# Reviewing a nanobody against a Gemmatimonadota ABM domain

A tryptophan stands out among the helical residues of this site, which also takes in neighbouring strands and loops. The target was an ABM domain-containing protein from unclassified Gemmatimonadota, possibly a single domain of it, and the binder was a 126-residue nanobody. All structures and binding changes described here were computed, and none was checked by experiment.

Target sequence: MITITAQFTMKAGATSLALARVAAVRRQTDREQPGALVYLVHRLLDARKRPTRTLVFYECYRDRKALQAHLDSSSWKALVKGWSDCFEGTPKDIQVTFLARLAGFAHLEAPGTLR

Starting nanobody: QVQLQESGGGLVQAGGSLRLSCAASGSTIMIFKAGWYRQAPGKEREFVAGIYLRVYPYYADSVKGRFTISRDNAKNTVYLQMNSLKPEDTAVYYCAVSGFEDDDDDDDDYILHSYWGQGTQVTVSS

A model of the two together, with the target as the first chain:
């Protein structure tokens, strides 16, 4: 099992486009990638608990083939290709952190309920 | 265990081209990121080109527009196409990859492994 967080920042004035493209990735992942077990999209909150333009992803993949399928997907490739339209910096600025899960559970009410 | 082998180096005239290959053998590795580095005599190793998150190529300023990094999943191979070569490109070129291996898969623990190749000499004559 591979657990990651990813983090990157939307351009000011382009947040609607950025969120739409991220939603396309999420929807394709849900529809086409059964090995993507968890895919949660967050806006980072500032000290006053206001949403910032920074997105934080929590992702869990069954194995390396599942992660490969996600990173090779058409929606992810399209997001990377069009990066400068709606995100700051370059795709090199995506901060990826790998996590080893020690324990836990999830009780989520999202469509396609996580088990 | 993964082993990396570079090939395609050699002697070339300024303005010429070379294509470096880096083949991963041994255990199957899912390449997460890959790169090429180079070291000239008496200098520190420097970054040349990389692929991030399997799909995004990026380059050092000194090679941008002249060099192209790519990879081939079927052969588990990383390439560096070097065009318009200059004498200052003369160096030993090293391949590096980071990825996940079959042999390190536990149910709960995956380890990102990094490997370096042995290097291949590129010499550009004036």
């Amino acid at each position: 099992m591979i657990t990651i967080t990813a983090q990157f920042t939307m351009k000011a004035g382009a947040t609607s486009l950025a969120l739409a493209r991220v939603a396309a990735v999420r929807r394709q992942t849900d529809r086409e990638q059964p090995g993507a077990l968890v895919y949660l999209v967050h806006r980072l909150l500032d000290a006053r608990k206001r949403p910032t333009r920074t997105l934080v992803f929590y992702e869990c993949y069954r194995d390396r083939k599942a992660l490969q399928a996600h990173l090779d997907s058409s929606s992810w490739k399209a997001l990377v290709k069009g990066w400068s339209d709606c995100f700051e910096g370059t795709p090199k600025d995506i901060q990826v952190t790998f996590l080893a899960r020690l324990a836990g559970f999830a009780h989520l009410e999202a469509p396609g309920t996580l088990r | 265990q993964v082993q990396l082998q570079e090939s395609g180096g050699g002697l070339v005239q300024a303005g010429g081209s070379l294509r470096l290959s880096c083949a991963a053998s041994g255990s199957t590795i899912m390449i997460f990121k890959a790169g090429w580095y180079r070291q000239a005599p008496g200098k520190e190793r420097e970054f040349v080109a990389g692929i991030y998150l399997r799909v995004y190529p990026y380059y050092a300023d000194s090679v941008k527009g002249r060099f192209t990094i790519s990879r081939d999943n079927a052969k588990n191979t990383v390439y560096l196409q070097m065009n318009s070569l200059k004498p200052e490109d003369t160096a030993v070129y090293y391949c590096a990859v980071s990825g996940f291996e079959d042999d390190d898969d536990d149910d709960d623990d995956y380890i990102l492994h990094s490997y370096w190749g042995q290097g291949t000499q590129v010499t550009v004559s004036s």

Numbering runs sequentially along each chain, without an antibody numbering scheme. Each design was built on and compared with the best one so far, called the reference. Edited residues always belong to the binder.

## 1. Tyr56 to Arg

Tyr56, in CDR2, lay against target Val80, Thr90, Pro91 and Lys92. With arginine there, the modelled interaction got much weaker, and the start remained the reference. No reliable binding pose emerged. Arginine probably lacked the broad ring this patch suited, and it may have brought positive charge too near Lys92.

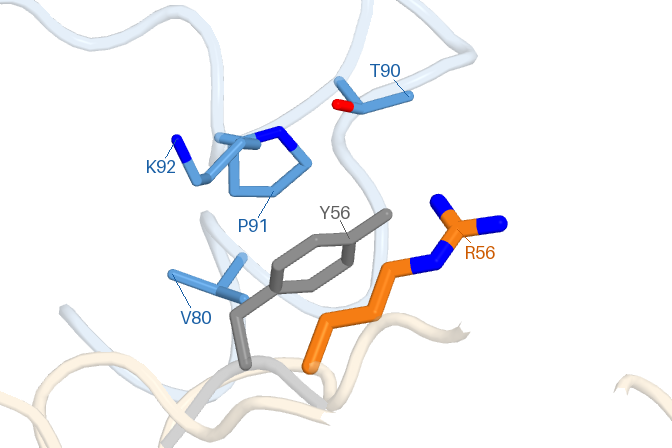
Tyr56 to Arg on the earlier pose, near target Val80, Thr90, Pro91 and Lys92, with the old side chain gray, the new one orange and target residues blue. Only one of the repeated predictions is pictured each time, with dashes for its possible hydrogen bonds; some don't hold up in repeat predictions, and the text doesn't count them.

## 2. Phe100 to Trp and Asp105 to Phe

In CDR3, Phe100 touched target Ile2, Arg64, Leu67 and Phe98, while Asp105 had no consistent partner. Predicted affinity was lower, so the pair was dropped. Trp100 kept only Leu67 and Phe98, and Phe105 took over Ile2 and Arg64. The larger indole may have fitted less well, but either edit could have caused the loss.

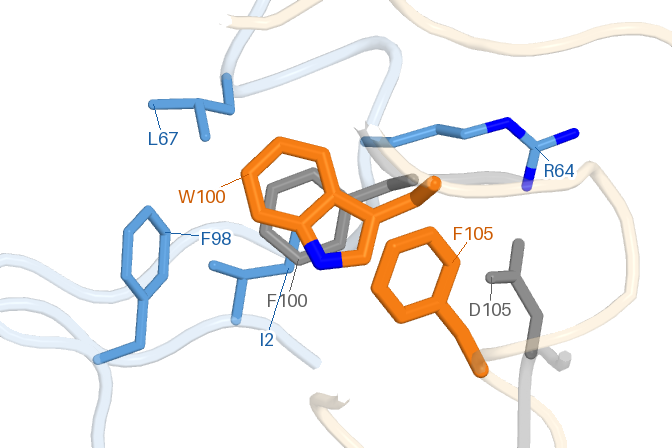
Phe100 to Trp and Asp105 to Phe, with target Ile2, Arg64, Leu67 and Phe98.

## 3. Tyr56 to Pro

Proline replaced the tyrosine that covered target Val80 and Thr90 through Lys92. This edit was expected to hurt badly and was discarded. The model could not place the binder with confidence. Proline adds no charge, so the likely cause it shared with arginine was loss of the tyrosine ring, perhaps compounded by backbone strain.

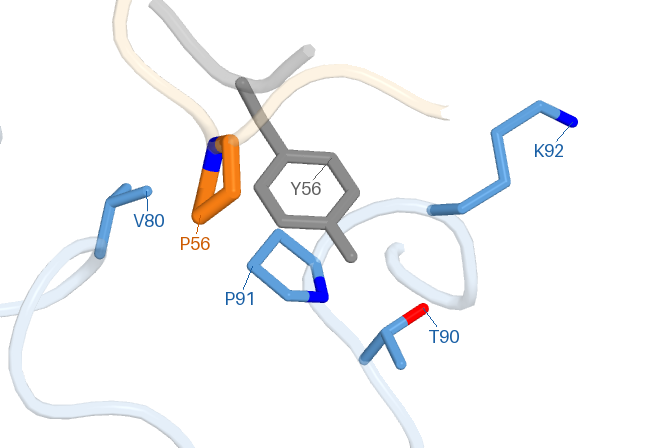
Tyr56 to Pro on the earlier pose, beside target Val80, Thr90, Pro91 and Lys92.

## 4. Thr28 to Asp and Lys33 to Asn

In CDR1, Thr28 grazed target Arg64, and Lys33 made no lasting contact. The modelled interaction got stronger, and this design became the reference. Asp28 still only brushed Arg64 and Asn33 found no partner, so contacts did not explain the gain. A more negative loop may have suited the arginine, though neither edit was tested alone.

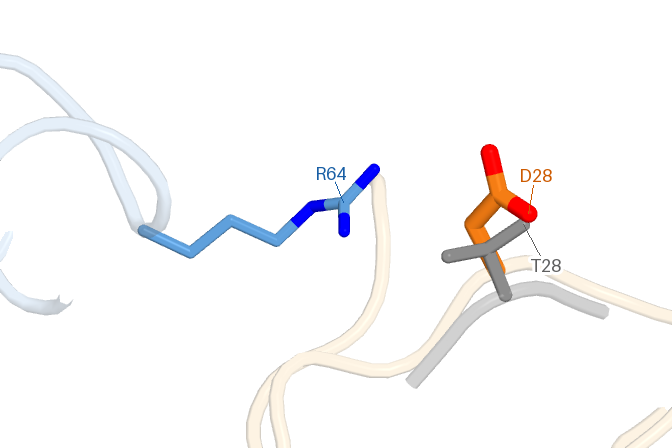
Thr28 to Asp, with target Arg64.

## 5. Leu53 to Phe and Tyr56 to His

Leu53, in CDR2, rested on target Ile94 and Val96, and Tyr56 on its patch around Pro91. Predicted affinity fell steeply, leaving the reference unchanged. The binding pose became uncertain. Phenylalanine may have crowded its space, or histidine's smaller, more polar ring may have been a poor substitute for tyrosine.

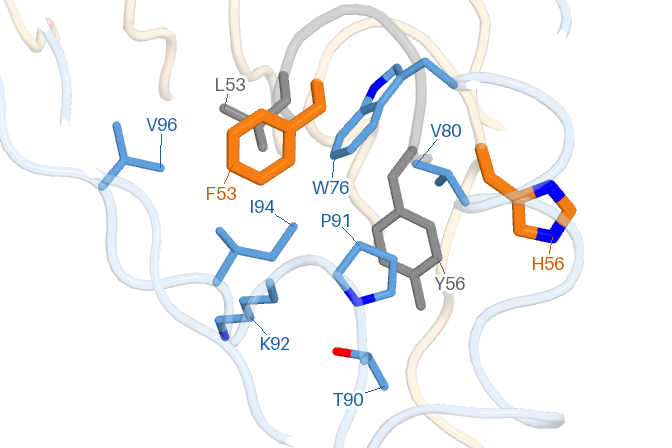
Leu53 to Phe and Tyr56 to His, with target Trp76, Val80, Thr90, Pro91, Lys92, Ile94 and Val96.

## 6. Tyr56 to Glu and Tyr58 to Glu

Both tyrosines touched target Lys92, and Tyr56 also met Val80, Thr90 and Pro91. The modelled interaction was far weaker, and neither edit was kept. No dependable pose was found. Glutamate can pair with lysine, but any such attraction apparently could not make up for losing the rings.

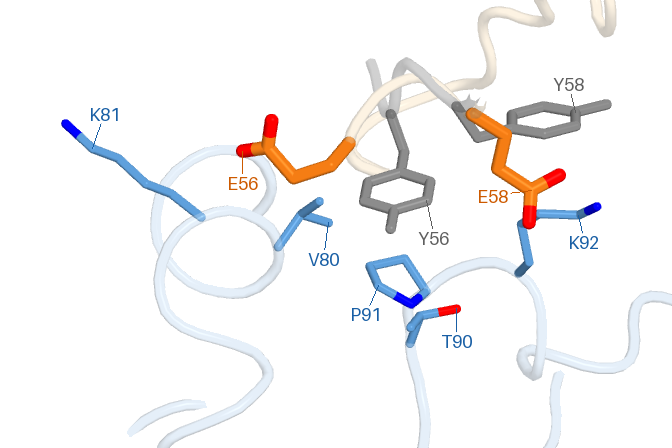
Tyr56 to Glu and Tyr58 to Glu on the earlier pose, near target Val80, Lys81, Thr90, Pro91 and Lys92.

## 7. Tyr110 to Pro

In the reference, CDR3 residue Tyr110 leaned on target Ala100. Proline was expected to help and was carried forward. It settled against target Ile2, a natural partner for a compact nonpolar ring. It may also have stiffened the long, aspartate-rich loop.

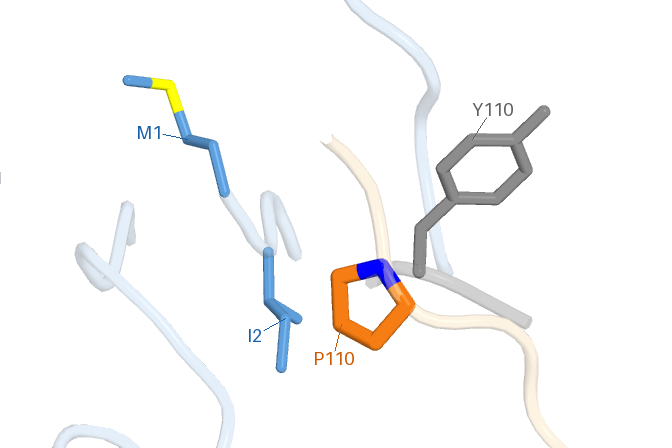
Tyr110 to Pro, with the old binder laid onto the new pose beside target Met1 and Ile2.

## 8. Tyr58 to Phe

This edit removed only the hydroxyl from a CDR2 tyrosine lying along target Lys92. Predicted affinity was much lower, and the reference stood. The binder had no trustworthy pose. A polar group may have mattered here, although the original contacts showed no hydrogen bond to explain so large an effect.

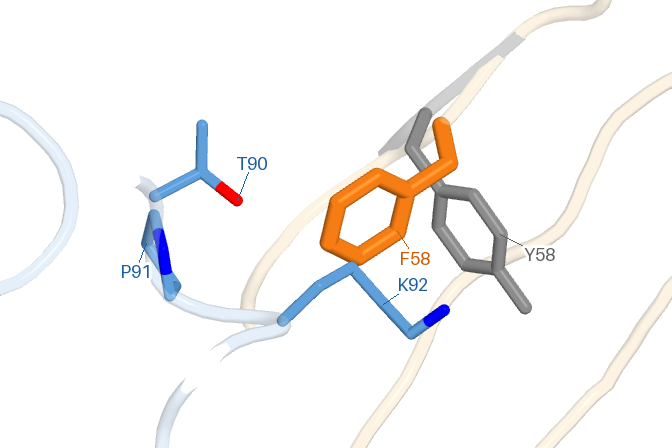
Tyr58 to Phe on the earlier pose, near target Thr90, Pro91 and Lys92.

## 9. Glu101 to Pro

Glu101, in CDR3, made only glancing contact with target Arg64. With proline, the modelled interaction got stronger, giving a new reference. The backbone of Pro101 formed a hydrogen bond to Arg64. Elsewhere, binder Val55 gained contact with target Trp76, and binder Asp28 stopped packing against Arg64. Proline plausibly held the backbone in a shape that presented its carbonyl to the arginine.

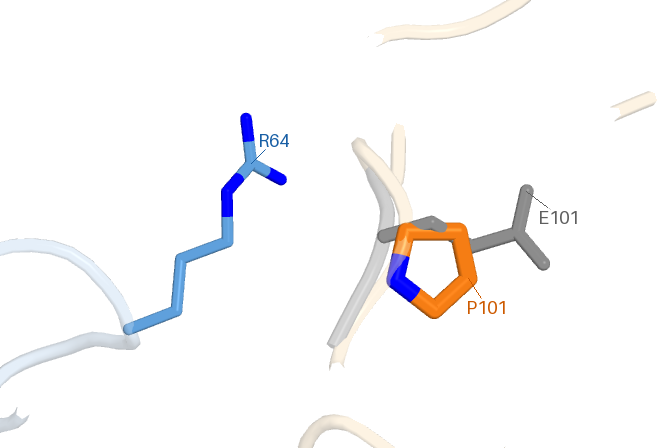
Glu101 to Pro, with target Arg64.

## 10. Ser98 to Arg

Ser98, at the base of CDR3, had no regular contact with the target. Predicted affinity stayed about level, and serine was retained. Arginine found no partner either, which probably explained the indifference.

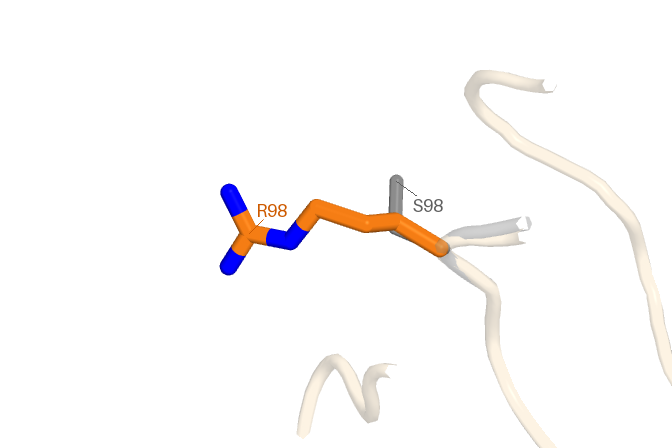
Ser98 to Arg, with no target residue close enough to draw.

## 11. Asp102 to Tyr and Asp109 to Met

In CDR3, Asp102 lay against target Arg64 and formed a salt bridge with it, while Asp109 skimmed target Met1, Ala100 and Arg101. The pair was expected to make little difference and was not adopted. Tyr102 and binder Pro110 packed against Arg64, and Met109 against Ala100. The salt bridges to Arg64 from binder Asp102 and Asp28 both disappeared, so new packing may have offset lost charge pairing.

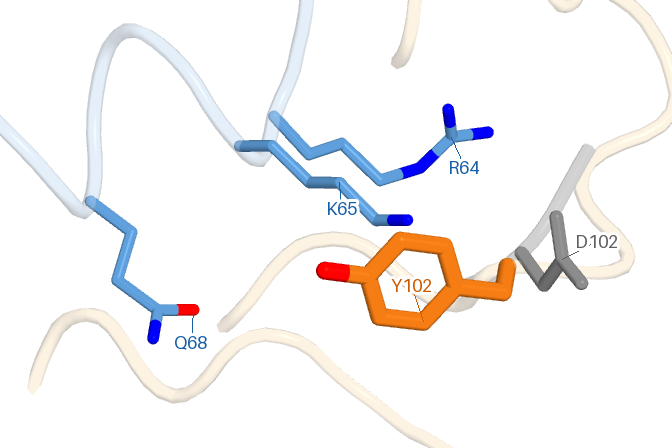
Asp102 to Tyr, with target Arg64, Lys65 and Gln68.

## 12. Asp103 to Ser

Asp103, in CDR3, was only just within reach of target Arg64. The modelled interaction held roughly steady, as did the reference. Serine made no persistent contact, though binder Phe100 gained a backbone hydrogen bond to Arg64. This aspartate seemed to contribute little.

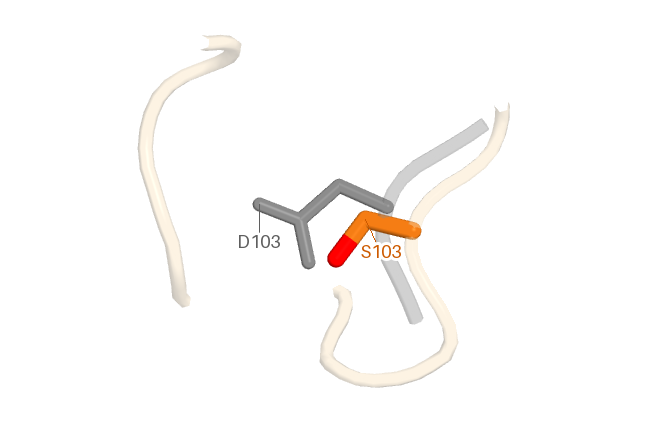
Asp103 to Ser, with no target residue near enough to show.

## 13. His113 to Lys

His113, late in CDR3, did not consistently reach the target. Lysine left predicted affinity essentially unchanged and was set aside. It made no steady contact either. Binder Asp28 lost its salt bridge to target Arg64, suggesting that this bridge was dispensable.

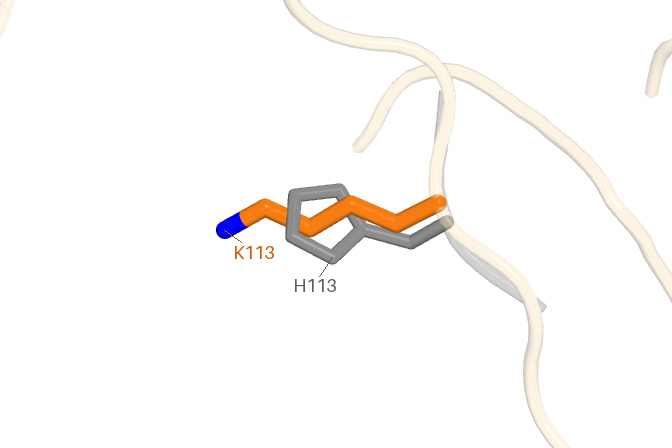
His113 to Lys, with no target residue within drawing range.

## 14. Tyr52 to Met and Leu53 to Ile

In CDR2, Tyr52 touched target Pro91 and Lys92 and hydrogen-bonded to the backbone of Ile94, while Leu53 met Ile94 and Val96. These edits were expected to hurt severely, and both were dropped. The model gave no convincing pose. Methionine lacked tyrosine's ring and hydroxyl, and isoleucine branched closer to the backbone than leucine. Either could have spoiled the fit.

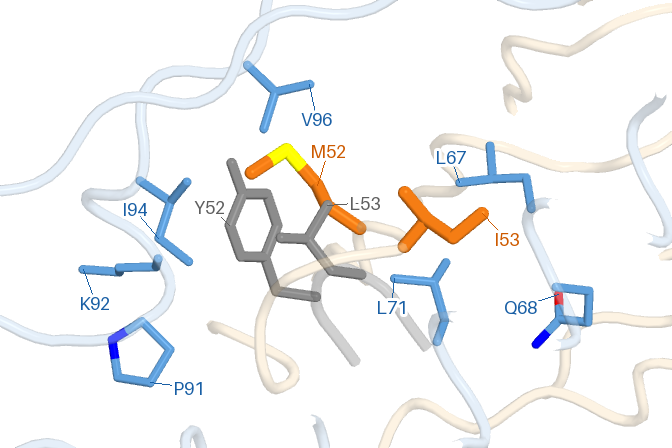
Tyr52 to Met and Leu53 to Ile, with target Leu67, Gln68, Leu71, Pro91, Lys92, Ile94 and Val96.

## 15. Tyr58 to Ser

Serine replaced the tyrosine alongside target Lys92. Predicted affinity was about the same, so Tyr58 stayed. Ser58 scarcely reached the lysine. Binder Tyr52 lost target Pro91 and its hydrogen bond to Ile94, and binder Leu53 traded Ile94 for Trp76. Since serine was tolerated and phenylalanine was not, a hydroxyl may have mattered more than a ring, though the contacts did not establish this.

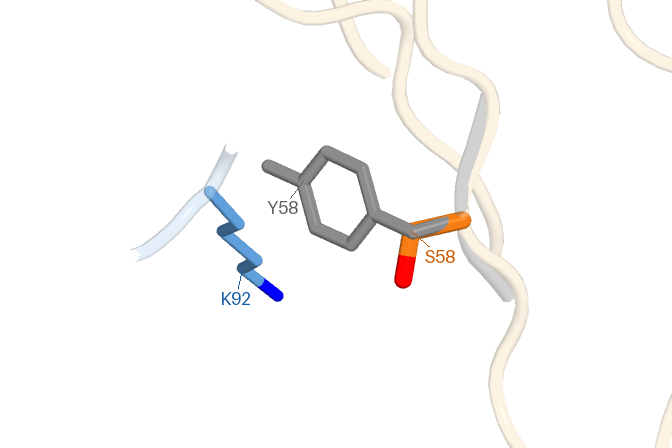
Tyr58 to Ser, with target Lys92.

## What the target wants

Design 9 was the best overall, carrying Thr28 to Asp, Lys33 to Asn, Glu101 to Pro and Tyr110 to Pro. Its predicted affinity was far higher than the start's, and its interface was modelled with confidence.

Final nanobody: QVQLQESGGGLVQAGGSLRLSCAASGSDIMIFNAGWYRQAPGKEREFVAGIYLRVYPYYADSVKGRFTISRDNAKNTVYLQMNSLKPEDTAVYYCAVSGFPDDDDDDDDPILHSYWGQGTQVTVSS

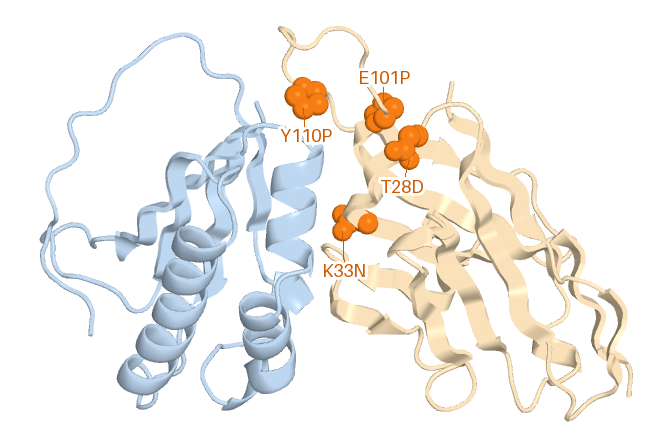
The final complex, with the target pale blue, the binder pale orange and side chains that differ from the start as orange spheres.

The predictions favored preserving CDR2: Tyr56 over the target's Val80 and Pro91 patch, Tyr52 bonded to the Ile94 backbone, Leu53 on Ile94 and Val96, and a hydroxyl-bearing residue at position 58. The evidence for Tyr52 and Leu53 came only from paired edits.

Nonpolar binder residues carried much of the remaining interface, with Met30 and Phe32 on target Leu67, Val55 on Trp76, and Phe32, Phe100 and Leu112 around Phe98. Binder Arg54 and framework Arg71 formed salt bridges with target Asp72. Of these, only Phe100 was edited, and never alone.

The modelled gains came from the CDR1 pair and from prolines at binder positions 101 and 110, beside target Arg64 and Ile2. Binder Asp28 and Asp102 paired with Arg64, although those bridges appeared replaceable. The predictions argued against replacing Tyr56, putting phenylalanine at 58 or combining Trp100 with Phe105, and they offered no reward for adding positive charge at binder positions 98 or 113.